User: An isoleucine on one strand of the target, a DUF4440 domain-containing protein from Serratia, sits ringed by leucines from a nanobody binder.

The target sequence is: MLTVGYKKVIVMLLFTVMGSAHAVEELNSTRSGFGQAMAARDVEGIAQFFDEEGILVKQDGSLAKGRTEVKEGFREILADKNRRVRSVPDSSTTVQNGDIILRSGRWQLIDINGKVHEEWFASEVFRKNAQGKWVYLIDSPYNKLPN

The starting nanobody is: EVQLVESGGGLVQPGGSLRLSCAASGRTSDNYMMAWFRQAPGQEREFVAGILVRLGVTLYADSVRGRFTNSRDNSKNTLYLQMNSLRAEDTAVYYCAAMPLEKLGGLTRPENYDYWGQGTLVTVSS

In silico complex, binder last:
């Protein structure tokens, strides 16, 4: 009797966990794939993680709008071959609103020994596209204002 | 450079509706996050709803999702907030605000918004 109840609960939990894990994994997959393309310095691959109308906020505050301009913007970012950055764990604030996710978190400029030289907040806006994949609508990696 | 003017506030009974307007003028473009904030007496301004103007993407605080609708008429440079099923806790001064995308920061922080209207009072009372 109790074994049957546990099996029903387990099935319900597995179904719920699978649904939740799928949604979280999809966003994490986008961010991980973007990070891999950045590490590979693959400008074409980077742009595929952006919506066709996606926006990169460049360091000088100008906007790169659409994938063509986004590619050029990342080519400029990647020109600095000595730049090392990392996200700060547990620093992000995430708001989901249906097919939109807003994420903001701390990033650090570090040297080869891991010493922090600069810290800032980056803001990211994602949209779930028609294929069910999360893509960047806006990437603002040079936010001057604290979150 | 951007001027924002709110209107449409007033007194309404619980369960009622109001529509707020925010007319934008001056140097206007599609490169803004526009938002509604509200401030009740003794409270800090809190994010209510927002729109990424160029992309038409709307966002809502949890407390208003399903009751409030944020929209924009591009031809009139006007942001609207349709407020339905109003409750006493919705009583506040409502502000329209704009953040240039060049400075995109945390979307719920008032400090990240460069331009503000004067506010319009909404009172929900029986």
């Amino acid at each position: 009797m109790l074994t049957v109840g546990y099996k029903k609960v387990i099935v319900m939990l597995l179904f719920t966990v699978m649904g939740s894990a799928h949604a979280v994994e999809e966003l994490n997959s986008t961010r991980s794939g973007f990070g891999q393309a950045m590490a590979a310095r693959d400008v074409e691959g980077i742009a595929q993680f952006f919506d066709e109308e996606g926006i990169l906020v460049k360091q000088d505050g100008s906007l790169a709008k659409g994938r063509t301009e986004v590619k050029e913007g990342f080519r400029e970012i990647l020109a600095d071959k000595n730049r090392r950055v990392r996200s700060v764990p547990d620093s992000s604030t995430t708001v989901q609103n249906g097919d939109i996710i807003l994420r903001s978190g701390r990033w650090q400029l570090i040297d080869i020994n891991g010493k922090v030289h600069e810290e800032w907040f980056a803001s990211e806006v994602f949209r779930k596209n028609a294929q069910g994949k999360w893509v960047y609508l806006i990437d603002s990696p040079y936010n001057k204002l604290p979150n | 450079e951007v001027q924002l003017v709110e209107s449409g506030g007033g007194l309404v009974q619980p369960g009622g509706s109001l529509r707020l307007s925010c007319a934008a003028s001056g140097r206007t473009s599609d490169n803004y996050m526009m938002a509604w904030f509200r401030q009740a007496p003794g409270q800090e301004r809190e994010f209510v709803a927002g729109i990424l103007v160029r992309l038409g993407v709307t966002l809502y605080a949890d407390s208003v999702r399903g009751r409030f609708t944020n929209s924009r008429d591009n031809s009139k440079n006007t942001l609207y907030l349709q407020m339905n099923s109003l409750r006493a806790e919705d009583t506040a001064v409502y502000y329209c605000a704009a953040m240039p995308l060049e400075k995109l920061g945390g979307l719920t922080r008032p400090e990240n918004y460069d331009y503000w209207g004067q506010g319009t009072l909404v009172t929900v009372s029986s």

What surrounds that isoleucine?

Expert: It is the target's Ile138, part of a largely nonpolar strand surface that includes Leu63, Ile100, Leu102 and Leu137, with Lys65 nearby. The binder covers this surface mainly with CDR2 and CDR3, numbered here sequentially rather than by an antibody scheme. All structures and outcomes come from prediction, with no binding measured. Each variant is compared with the baseline, the best design so far.

User: How does binding shift, if at all, when the binder's Leu101 is mutated to Asn?

Expert: Predicted binding shifts sharply downward. In CDR3, Leu101 rests against the target's Leu63 and Ile138, whereas the Asn variant has no reliable docked position. A polar amide probably makes a poor partner for those hydrocarbon side chains.

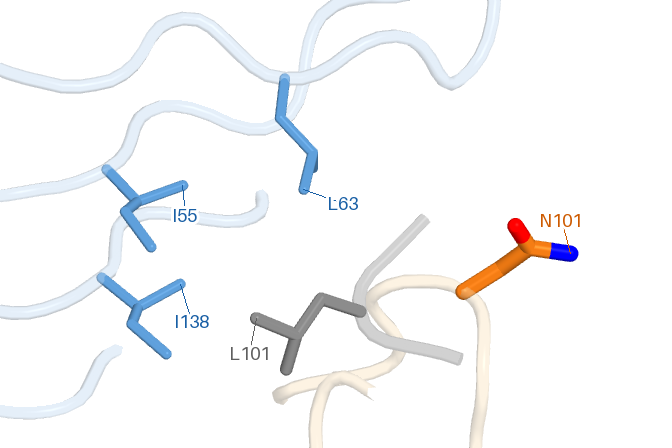
Leu101 to Asn overlaid on the earlier pose, with the old side chain gray, the new one orange, and the target's Ile55, Leu63 and Ile138 blue. Dashes in these pictures mark polar contacts in a single prediction; the description keeps to bonds found in a majority of the models.

User: What happens to affinity with Leu107 to Phe?

Expert: Predicted affinity rises, and this variant becomes the baseline. Both side chains at this CDR3 position meet the target's Leu102, so the direct contact hardly explains the gain. Adjustments elsewhere may contribute: the binder's Arg65 gains a hydrogen bond to the target's Asn97, and its Leu104 reaches the target's Val125, though other contacts lapse.

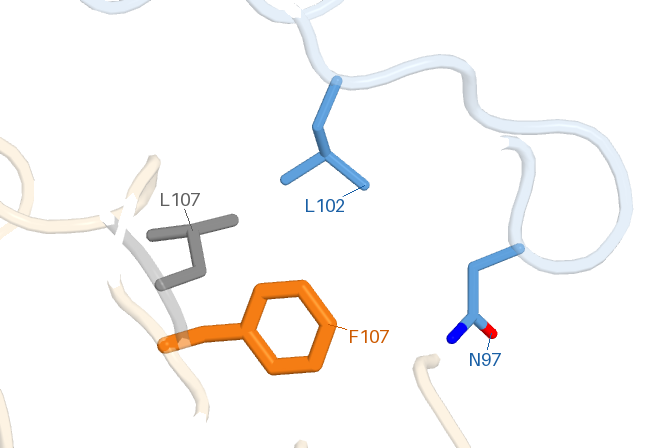
Leu107 to Phe, with the target's Asn97 and Leu102.

User: Is Asp30 to Trp bad news for binding?

Expert: Yes, the prediction is very bad news. In the baseline, Asp30 of CDR1 forms a salt bridge with the target's Lys65. Trp only grazes the target's Gly61 and Leu63, and the binder moves. The bulky ring apparently offers little in exchange for the charge pair.

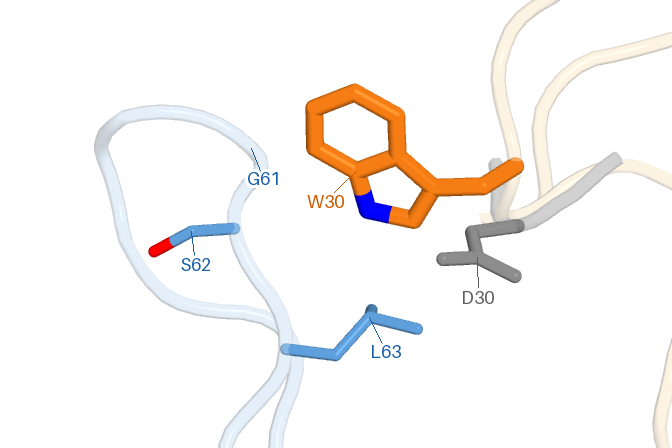
Asp30 to Trp near the target's Gly61, Ser62 and Leu63, with the old binder overlaid on the new pose.

User: Which way, if any, does Leu101 to Met shift binding?

Expert: It shifts downward in the prediction, though less than with Asn. Met keeps the contact that Leu makes with the target's Ile138. Staying nonpolar seems to limit the damage, but a flexible, unbranched chain may fit less snugly.

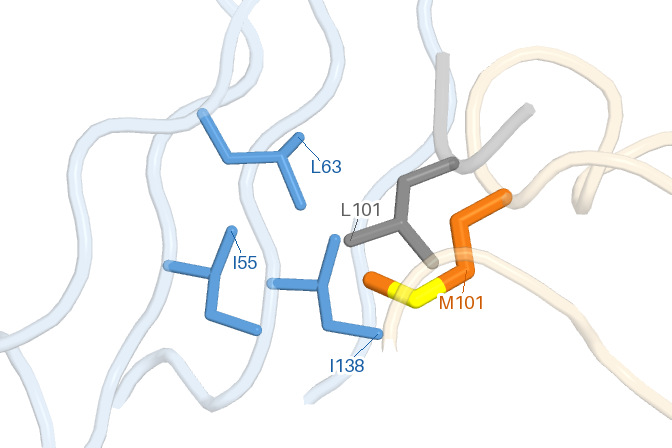
Leu101 to Met, with the target's Ile55, Leu63 and Ile138.

User: What does Leu59 to Tyr do to affinity?

Expert: Expected affinity falls steeply. Leu59 in CDR2 lies against the target's Asn97 and Ile100, and with Tyr the prediction cannot place the binder convincingly. The longer ring and its hydroxyl may be hard to accommodate there.

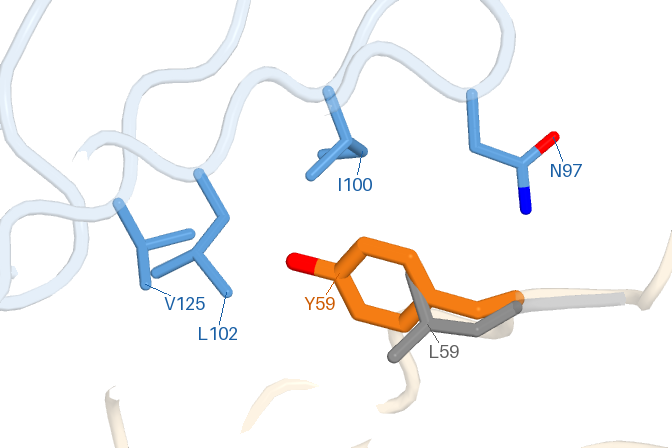
Leu59 to Tyr, with the target's Asn97, Ile100, Leu102 and Val125.

User: Does Leu55 to Asp spell trouble for binding?

Expert: Yes, serious trouble is predicted. This CDR2 leucine nestles among the target's Glu53, Ile55, Leu137 and Ile138, and its backbone hydrogen-bonds to the target's Arg127. With Asp, no dependable pose emerges. A carboxylate would likely be costly to bury against nonpolar residues, especially beside a glutamate.

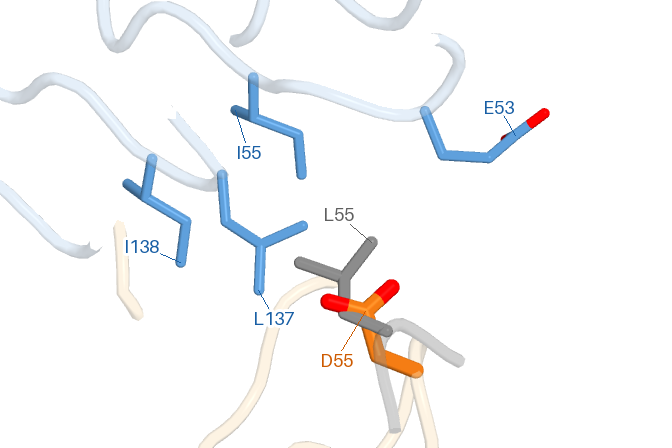
Leu55 to Asp overlaid on the earlier pose, with the target's Glu53, Ile55, Leu137 and Ile138.

User: How does binding respond to Leu55 to Ala together with Leu59 to Phe?

Expert: Modelled binding shifts downward. The binder's Ala55 just brushes the target's Leu137, giving up the wider packing of Leu and the bond to Arg127. The binder's Phe59 trades the target's Asn97 and Ile100 for Leu102. The emptied space around Ala is a plausible cause, but the two mutations cannot be judged separately.

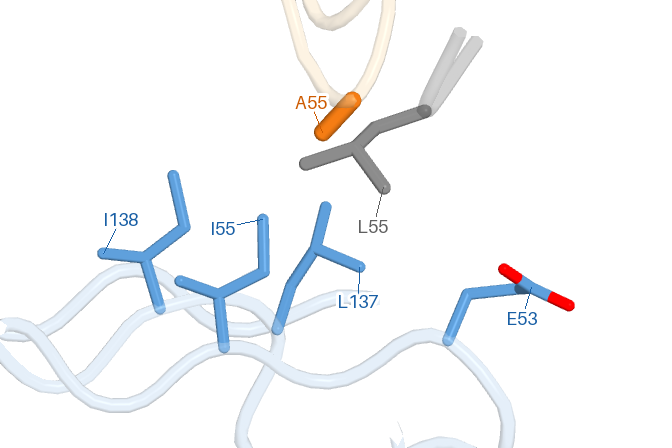
Leu55 to Ala in the double variant, with the target's Glu53, Ile55, Leu137 and Ile138.

User: What becomes of affinity with Thr58 to Tyr?

Expert: Computed affinity falls. Either residue at this CDR2 position makes only glancing contact with the target's Asn97. The ring adds no packing, and the contacts do not explain the loss.

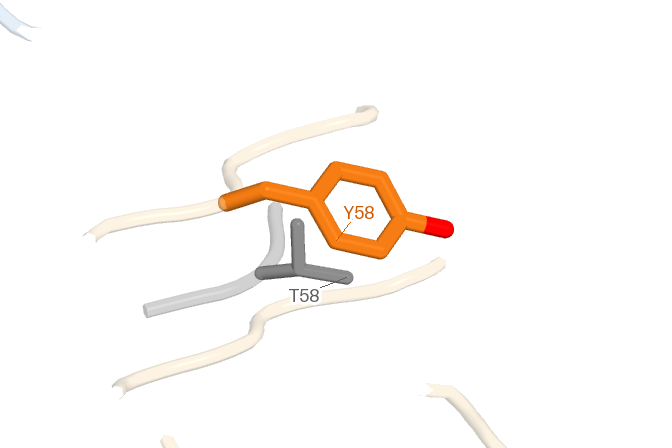
Thr58 to Tyr, with no target residue close enough to be drawn.

User: Is Leu55 to Val bad news for binding?

Expert: No, it is predicted to be neither good nor bad, and the baseline stays. Val retains the contact with the target's Leu137 and the backbone bond to Arg127, while losing Glu53, Ile55 and Ile138. A smaller branched, nonpolar side chain appears to be enough here.

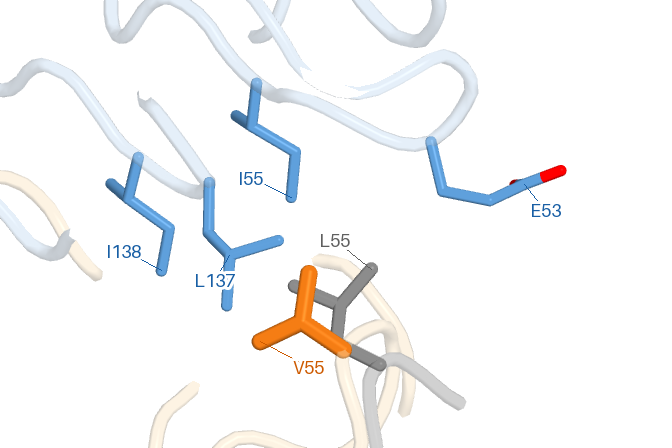
Leu55 to Val, with the target's Glu53, Ile55, Leu137 and Ile138.

User: Does binding shift with Gly105 to Arg?

Expert: It is predicted to shift upward, making this the new baseline. Gly105 in CDR3 offers only a backbone hydrogen bond to the target's Ser123. Arg lies along the target's Phe121 and Leu145, while the binder's neighboring Leu104 takes up a backbone bond to Ser123. No salt bridge appears for the new Arg, so the benefit may come from its long side chain covering more surface.

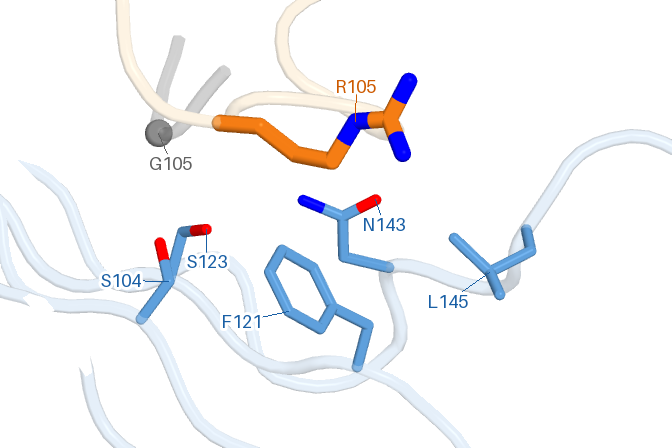
Gly105 to Arg, with the target's Phe121, Ser123, Asn143 and Leu145.

User: What happens to affinity when Phe107 is mutated to Asp?

Expert: Predicted affinity falls. In this baseline, the binder's Phe107 leans on the target's Val95 and Asn97, whereas Asp scarcely reaches Leu102. New hydrogen bonds form from the binder's Arg105 and Gly106, but they apparently cannot make up for the lost nonpolar packing.

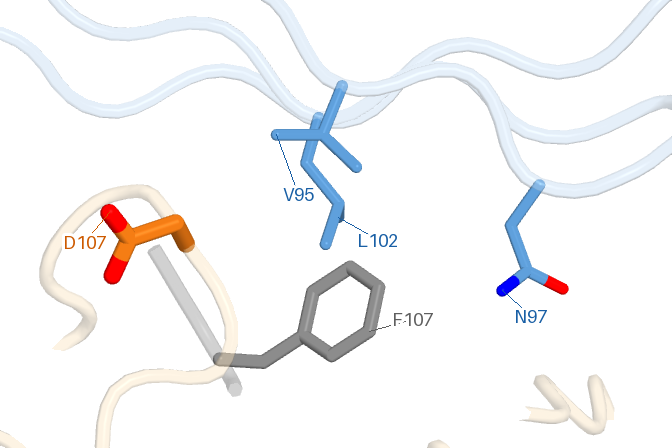
Phe107 to Asp, with the target's Val95, Asn97 and Leu102.

User: Is Leu55 to Phe bad news for binding?

Expert: No, the prediction is good news, and the mutation joins the baseline. Phe keeps the contacts with the target's Glu53, Ile55, Leu137 and Ile138, adds Gly54, and makes the backbone bond to Arg127. The binder's Arg54 also engages the target's Glu53, and its Asn31 hydrogen-bonds to the target's Lys65. The ring probably fills this patch more fully than Leu or Val.

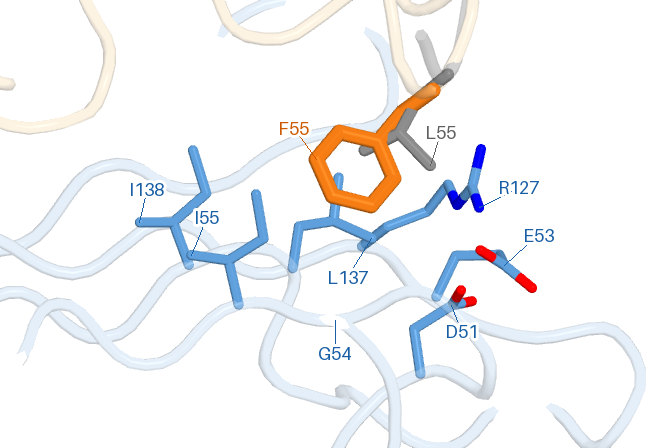
Leu55 to Phe among the target's Glu53, Gly54, Ile55, Arg127, Leu137 and Ile138, with the old binder overlaid on the new pose.

User: How does binding shift, if at all, with Leu101 to Glu?

Expert: Modelled binding shifts far downward. Leu sits against the target's Ile138, but Glu finds no lasting partner. The binder changes position, and its Asn31 loses the target's Leu63 and Lys65. As with Asn, a polar group seems unwelcome over this nonpolar spot.

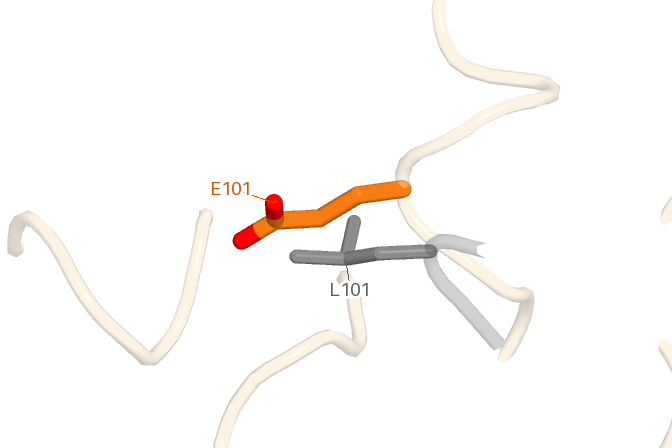
Leu101 to Glu, with the old binder overlaid on the new pose and no target residue close enough to be drawn.

User: What happens to affinity when Arg54 to Asp is combined with Phe55 to Asp?

Expert: Expected affinity falls drastically. The binder's Arg54 forms a salt bridge with the target's Glu53 and lies against its Ile55 and Lys65, while the binder's Phe55 covers the adjoining nonpolar patch. The double variant yields no trustworthy pose, plausibly because it strips that cover and brings negative charges toward Glu53. Asp at binder position 55 is already very damaging alone, so the effect of losing Arg54 remains unknown.

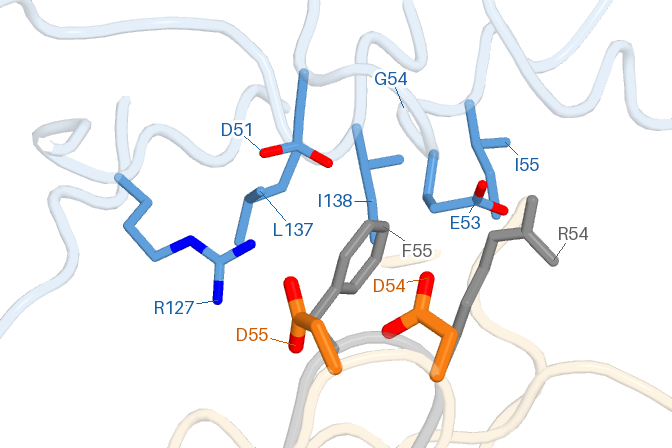
Arg54 to Asp and Phe55 to Asp overlaid on the earlier pose, with the target's Asp51, Glu53, Ile55, Arg127, Leu137 and Ile138.

User: Is Asn31 to Asp, paired with Phe107 to Leu, bad news for binding?

Expert: No, it is predicted to be good news, and both mutations enter the baseline. In CDR1, Asp31 stays against the target's Leu63 and turns a hydrogen bond with Lys65 into a salt bridge. The binder's Leu107, its starting residue, meets the target's Leu102 just as Phe does. The binder's Leu101 also regains the target's Leu63. The charge pair is an appealing explanation, but neither mutation is isolated on this baseline.

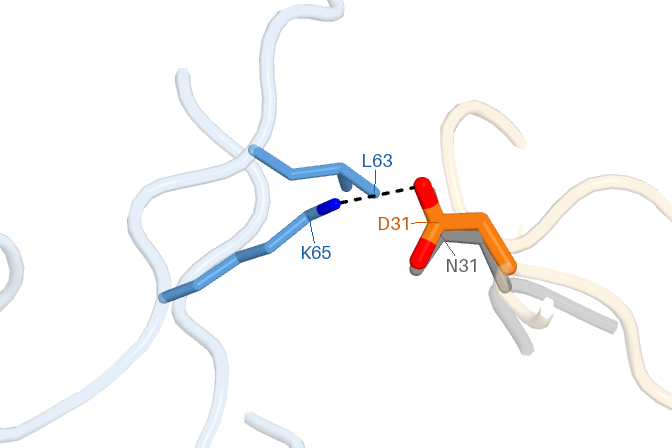
Asn31 to Asp in the double variant, with the target's Leu63 and Lys65.

User: What shift in binding, if any, comes with Leu101 to Ala?

Expert: Predicted binding shifts steeply downward. Leu spans the target's Leu63 and Ile138, while Ala reaches only Leu63. The binder's Leu52 loses Ile138 as well. Being nonpolar is apparently not enough, and the side chain also needs the length to bridge the two.

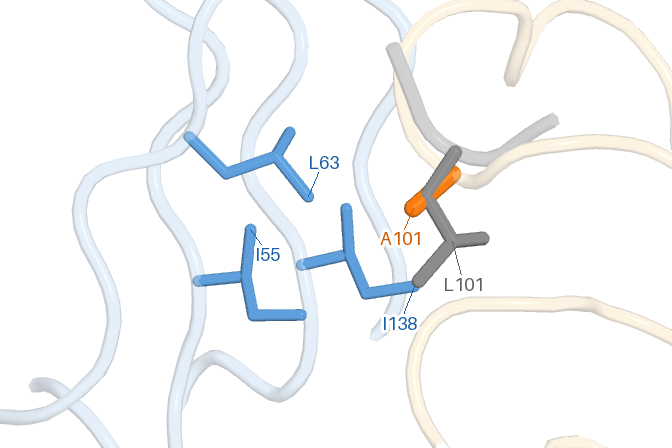
Leu101 to Ala, with the target's Ile55, Leu63 and Ile138.

User: Which design comes out best overall?

Expert: The best carries Asn31 to Asp, Leu55 to Phe and Gly105 to Arg, with position 107 back at Leu. It is predicted to bind far better than the start, with a confidently modelled interface.

Its sequence is: EVQLVESGGGLVQPGGSLRLSCAASGRTSDDYMMAWFRQAPGQEREFVAGILVRFGVTLYADSVRGRFTNSRDNSKNTLYLQMNSLRAEDTAVYYCAAMPLEKLRGLTRPENYDYWGQGTLVTVSS

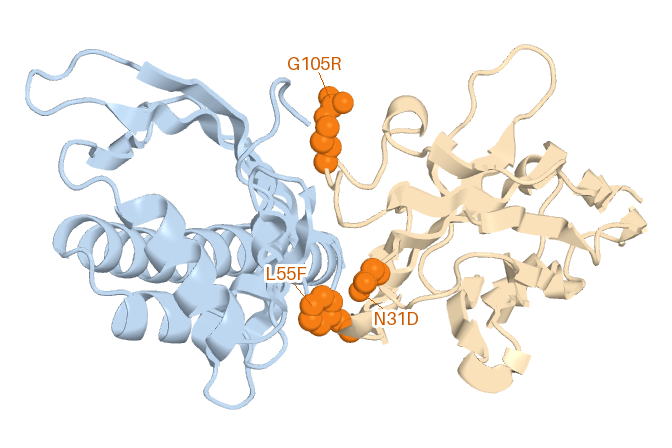
The whole final complex, with the target pale blue, the binder pale orange, and side chains that differ from the start as orange spheres.

User: What does this target want from a binder?

Expert: The predictions favor close nonpolar cover around the target's Ile138, supplied by the binder's Leu52, Phe55, Leu101 and Leu104. At binder position 101, Leu beats every alternative tried. Position 55 tolerates Val or Leu but does best with Phe. Toward the target's Ile100 and Leu102, they favor keeping the binder's Leu59, with Leu or Phe at 107.

Around that core, the favored design sets its Asp31 against the target's Lys65, its Arg54 against Glu53, and its Arg105 along the loop containing Leu145. Of these, only Arg105 is supported by a single mutation.

The predictions argue against polar or tiny side chains at binder position 101, Asp at 55 or 107, Tyr at 58 or 59, and Trp in place of Asp30.